Shaping a nanobody against a UPF0434 protein

How does a binder grip a surface that is mostly greasy but dotted with charges? This site on the UPF0434 protein GCM10010515_62090, from Streptomyces, presents leucines, isoleucines and prolines in loops and short helical stretches, alongside polar side chains and exposed backbone. A partner has to cover the hydrophobic parts without stranding polar groups away from water. Every structure and binding outcome here is computed, and none is an experimental result.

Target sequence: MNPDDPLLRILACPLDKGPLHLLAEEPGGGDALYNPRLRRRYPIVDGIPQLLPSSGEQVTEEEHEELLSRLSADGDPGAPRRGPRTPGATGA

Starting nanobody: QVQLQESGGGLVQAGGSLRLSCAVSGITSNDYVGYWYRQAPGKQRELVAIIYDDGDTGYADSAKGRFTISRDNTKNTVYLQMDNLKPEDTAVYYCNANDDYGQYWGQGTQVTVSS

A model of the two together, with the target as the first chain:
């Protein structure tokens, strides 16, 4: 999955409704979406995000630290937005 | 056993509206995430809108302000209201439902927007 994929702007974590970050394909695994605030990882299966709350997997402290390091190194724009987006603005 | 059936597509003039329906059978709870995707000829399939199990929604930039995804859990149906349609919206529209056991696709419904 391309990290610039518009999907990342559409999707939110089903629990806290905050932004998700792309975990690009790993050796032995596929793409996933990560919530660093709750330390939850959601799989992408056949290009479809699995975004039921029960589809998420809690990651360990060690994994979380590794994932944060990877996201920082990738230059992820994915710090949560500091201010709210204008909620009613569409198509701008 | 899970089946999704789209309806509501057709030919409409630019500026017009359509309401797509996706009847979901075989999932008896509201514990699924609903999606609308579309695919125009020669293009990759793209997500248009998502509706979560709790009713929250998300939209592609191309859909914001014009399209509304919704669900009626008593009819087990997911809808896409499409207003101010443009020729660029011409595509086959597919619904997808994702529950604890898998994901399921409808057969698609053609939307054609004439200029």

Numbering runs sequentially along each chain, with no antibody scheme. In the starting model, the binder's Y35, Y37, Q103 and W105 gather around target I48. Framework L47 meets target L7 and I10, CDR2 reaches target L11, A12, P14 and K17, and CDR3 hydrogen-bonds to target Q50 and S54. All edits are to the binder, and each is made on the template, the best design so far.

If D56Y is made in CDR2, does binding suffer? No, it is predicted to improve. The aspartate forms a salt bridge with target K17, whereas tyrosine simply rests against that lysine, and binder Y52 gains contact with target A12. A ring can cover the hydrocarbon stem of a lysine, and binder D54 still pairs with the charge, which may explain why the trade pays. D56Y enters the template.

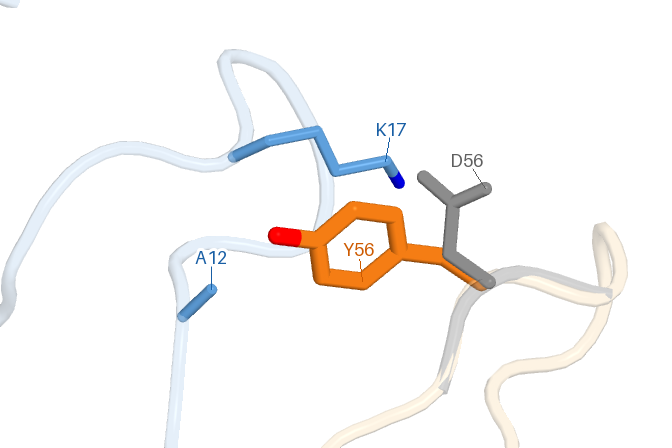
D56Y beside target A12 and K17, with the old side chain gray, the new one orange and target residues blue. These views use one predicted model apiece and draw its polar contacts as dashes; the description keeps to bonds found in a majority of the models.

Is it true that I50W/G58Y/D99L leaves binding unaffected? No, predicted binding drops sharply, and no reliable complex emerges. In the template, CDR2's I50 sits against target L11, while G58 only grazes target I10 and CDR3's D99 grazes target L52. Two new rings may overcrowd CDR2, though the edits cannot be judged separately.

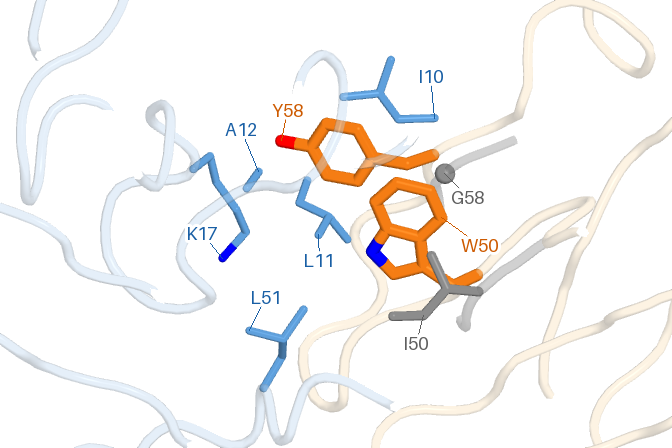
I50W and G58Y with target I10, L11, A12, K17 and L51.

Which binds more tightly, the N96H design or the template? The template does, by prediction. This CDR3 asparagine hardly reaches target I48, and histidine presses against it. The added contact does not explain the loss, though a partly polar ring may be a poor neighbor for an already surrounded isoleucine.

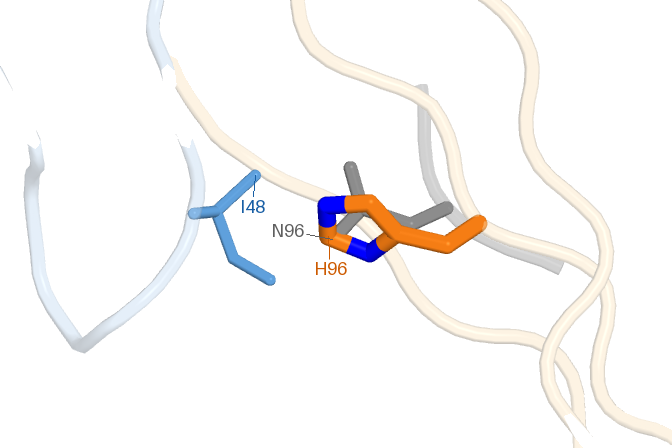
N96H next to target I48.

Would D31Y/Y35F/D100N hurt binding? No, the model expects it to strengthen. In CDR1, D31 only brushes target L52, but Y31 lies across L52, P53 and S54 and hydrogen-bonds to both the backbone and side chain of S54. F35 gives up the tyrosine's bond to the backbone of target P49 and nestles against I48 and P49. In CDR3, N100 keeps the aspartate's bond to target S54. Tyrosine suits a patch that is part greasy and part polar, but the credit belongs to the trio, and all three join the template.

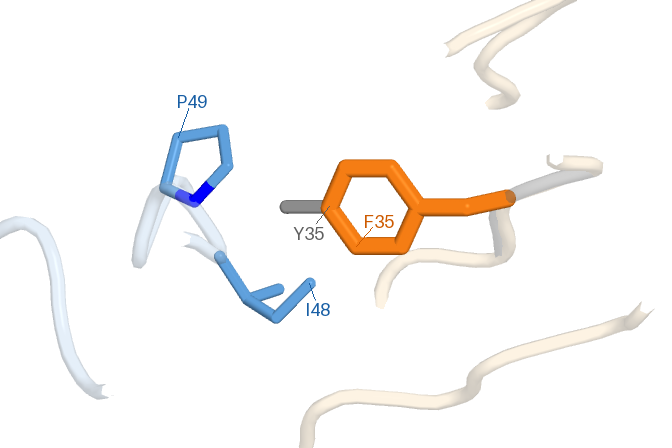
Y35F with target I48 and P49, the old binder laid onto the new pose.

Does Y52I/Y59G/Y104W leave binding as it is? No, the prediction is far weaker, with no trustworthy pose. CDR2's Y52 normally touches target A12, P14 and L51 and bonds to the A12 backbone, which an isoleucine side chain cannot do. Y59 only skims target I10, and CDR3's Y104 has no steady partner. Losing Y52 is a plausible cause, although glycine at 59 might also loosen the binder.

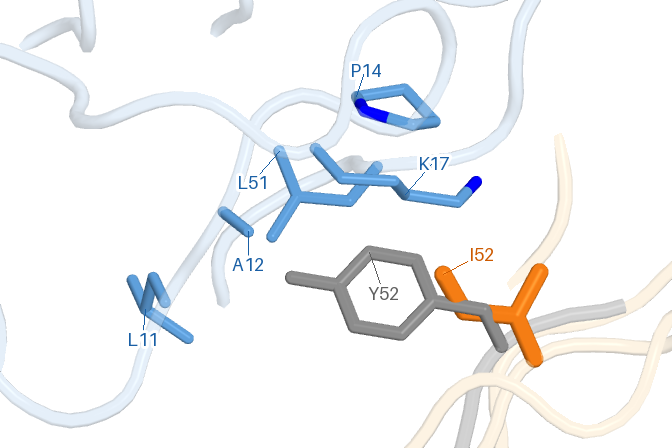
Y52I laid onto the earlier design's pose, with target L11, A12, P14, K17 and L51.

Compare the CDR2 edits D53W/D54Y/Y56N with the template: which holds the target better? The template is predicted to, by a wide margin. W53 adds target P53 to the existing L52 contact, Y54 lies on target P14 and K17, and N56 still touches K17. However, the salt bridge from D54 is gone, as is binder Y52's contact with target A12. Extra aromatic surface apparently cannot make up for leaving K17 with neither its acid partner nor the ring at 56.

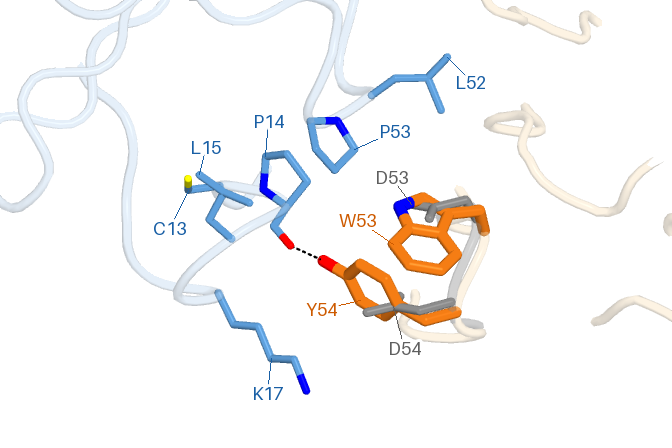
D54Y and D53W among target C13, P14, L15, K17, L52 and P53.

If Y31F/F35H/D53S is made, does binding suffer? Yes, severely in the prediction, which yields no dependable arrangement. Phenylalanine lacks the hydroxyl that Y31 can offer target S54, histidine brings polarity to the spot facing target I48 and P49, and serine shortens a side chain that touches target L52. Any of these could contribute.

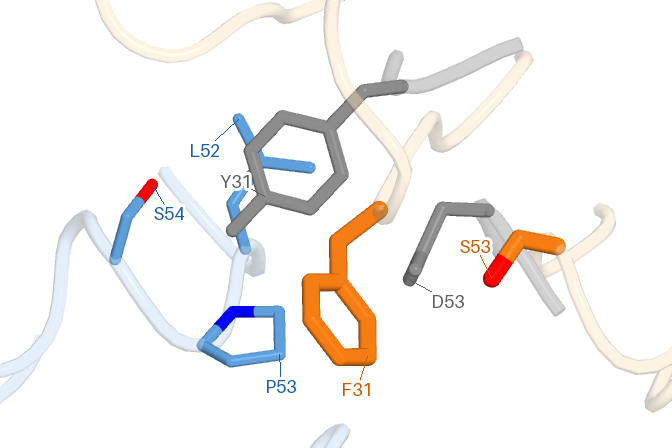
Y31F and D53S near target L52, P53 and S54.

Is binding indifferent to Y52W/Y56E/G58R, all in CDR2? No, it is computed to drop. W52 keeps the tyrosine's neighbors but bonds to the backbone of target L51 instead of A12. E56 touches target K17 without a salt bridge, and R58 reaches target I10 and the K17 backbone. Binder I50 gains I10, while D53 loses target L52. The new contacts do not account for the decline, but removing the ring at 56 may.

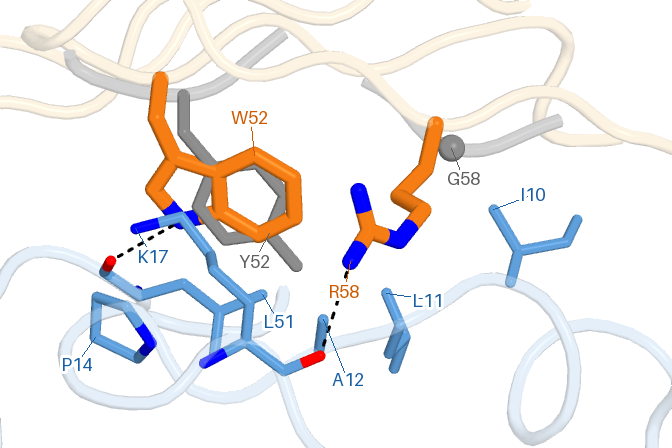
Y52W and G58R with target I10, L11, A12, P14, K17 and L51.

Between F35E/G58W/Y59I and the template, which binds more tightly? The template is far ahead in the prediction, and the variant finds no credible pose. Glutamate puts a charge where F35 meets hydrophobic target I48 and P49, which is usually costly. Replacing the glycine and tyrosine at the edge of target I10 could add to the trouble.

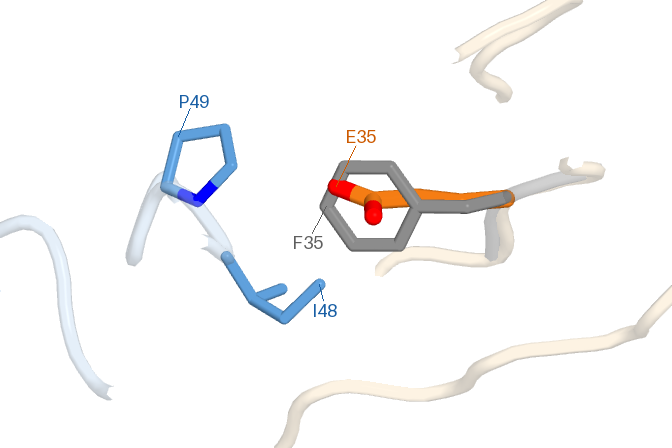
F35E laid onto the earlier design's pose, with target I48 and P49.

Would Y31R/D54N/N98A weaken binding? Yes, it is expected to. R31 barely reaches target L52, abandoning the tyrosine's hold on P53 and S54. Neutral N54 cannot form the salt bridge to target K17, and A98 in CDR3 loses the hydrogen bond to target Q50. Three attachments fade at once, so their individual worth stays unknown.

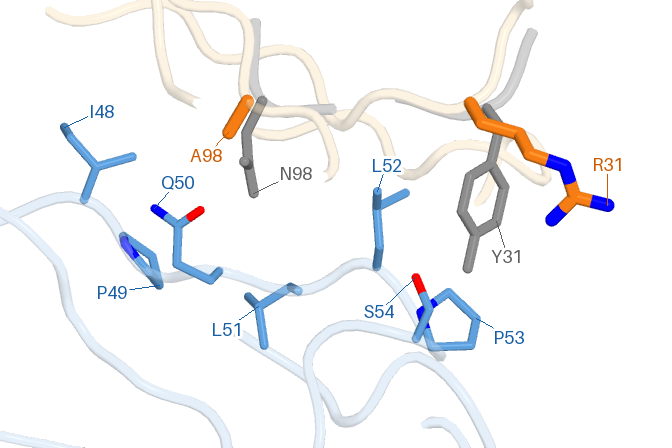
Y31R and N98A along target I48 through S54.

Is it true that Y31K/Y32F/I50T makes no difference? No, modelled binding falls. K31 only brushes target L52, as position 32 does with either ring, and T50 retains target L11. Binder Y56 picks up target A12, and N98 shifts its hydrogen bond from target Q50 to the P49 backbone. The clearest loss is again the broad contact of Y31.

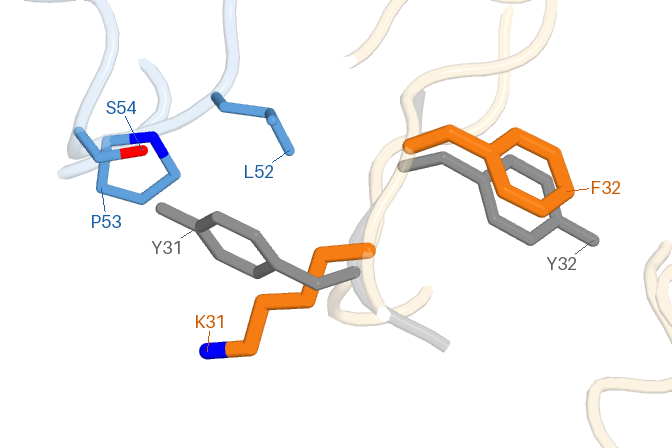
Y31K and Y32F beside target L52, P53 and S54.

Set Y31H/F35V/D53E against the template: which is tighter? The predictions favor the template. H31 scarcely meets target L52, V35 has no steady contact, and E53 stays on L52 as the aspartate does. Elsewhere, binder I50, A60 and N98 lose, respectively, target L11, I10 and the bond to Q50. Smaller side chains at 31 and 35 may let the whole binder sit less snugly.

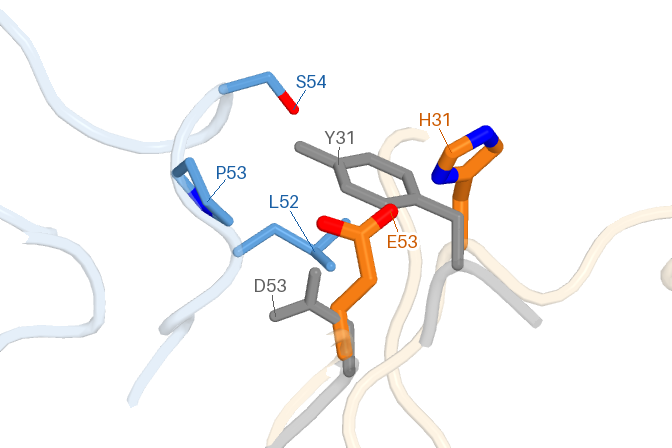
Y31H and D53E near target L52, P53 and S54.

If N98Q is made in CDR3, does binding suffer? No, it is predicted to hold about steady. The longer amide still lies against target Q50 but swaps its hydrogen bond there for bonds to the L51 backbone and S55, and it also touches L52. The exchange seems even, and the template keeps N98.

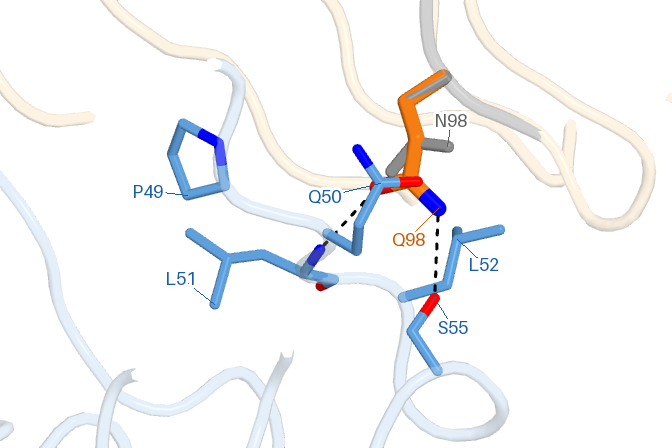
N98Q with target P49, Q50, L51, L52 and S55, the old binder laid onto the new pose.

Does Y31M/Y56E/N100V leave binding untouched? No, the computed binding declines. M31 only grazes target L52 and V100 cannot hydrogen-bond through its side chain, so both lose their bonds to target S54. E56 again meets target K17 without a salt bridge, and binder Y52 loses target A12. Greasy side chains alone seem a poor answer to the serine.

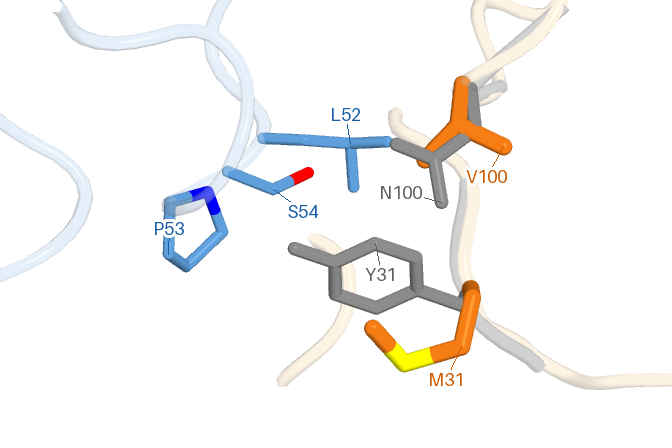
Y31M and N100V with target L52, P53 and S54.

Which binds better, Y32L/I50H/Y56L or the template? The template is predicted to be much stronger, and the variant has no convincing docked position. Y32 contributes little direct contact, but histidine places a polar ring where I50 meets target L11, and leucine removes the flat face lying on target K17. Without a pose, these remain possible causes only.

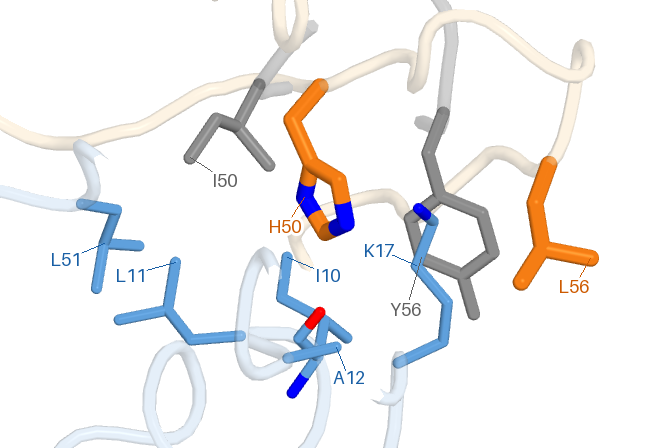
I50H and Y56L with target I10, L11, A12, K17 and L51.

Would Y31E/F35Y/Y104I cost any binding? Yes, a great deal is predicted to go. E31 barely meets target L52, Y35 regains its original bond to the target P49 backbone, and position 104 remains without a steady partner. Binder N100 gains a bond to target S55, but I50 and A60 lose target L11 and I10. An acid in place of Y31 is a likely contributor, though the contacts do not fully explain so large a fall.

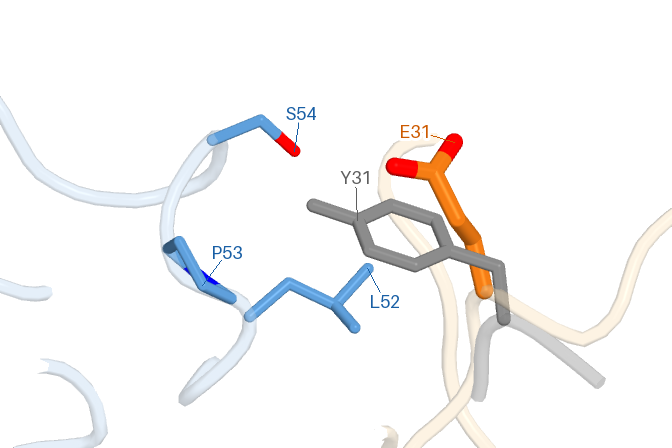
Y31E beside target L52, P53 and S54.

The best design overall is therefore D31Y/Y35F/D56Y/D100N, which has a confidently modelled interface and is predicted to bind better than the start.

Its sequence: QVQLQESGGGLVQAGGSLRLSCAVSGITSNYYVGFWYRQAPGKQRELVAIIYDDGYTGYADSAKGRFTISRDNTKNTVYLQMDNLKPEDTAVYYCNANDNYGQYWGQGTQVTVSS

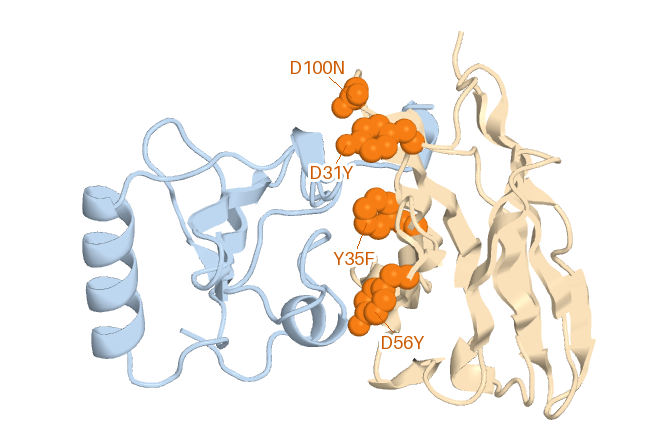
The final complex, with the target pale blue, the binder pale orange and the side chains that differ from the start as orange spheres.

So what does this target want? The predictions favor hydrophobic cover for target I48 and P49, centered on binder F35 with Y37 and W105 around I48, and for target L7, I10 and L11, supplied by binder L47, I50 and A60. Where greasy and polar groups mix, they favor tyrosine: Y31 across target L52 to S54, Y52 by target A12 and P14, and Y56 on target K17. Binder D54 and D61 pair with target K17 and R9. Amides at 98 and 100 serve the polar stretch around target Q50 and S54, with asparagine or glutamine about equal at 98.

The predictions discourage histidine at 96, small or polar replacements for F35, added bulk at 50 and 58, and giving up Y31, Y52, Y56 or the acid at 54. Apart from the histidine, these warnings come from combined edits and are less certain position by position. Throughout, added contacts help predicted binding only in some cases, so each needs weighing against what it displaces.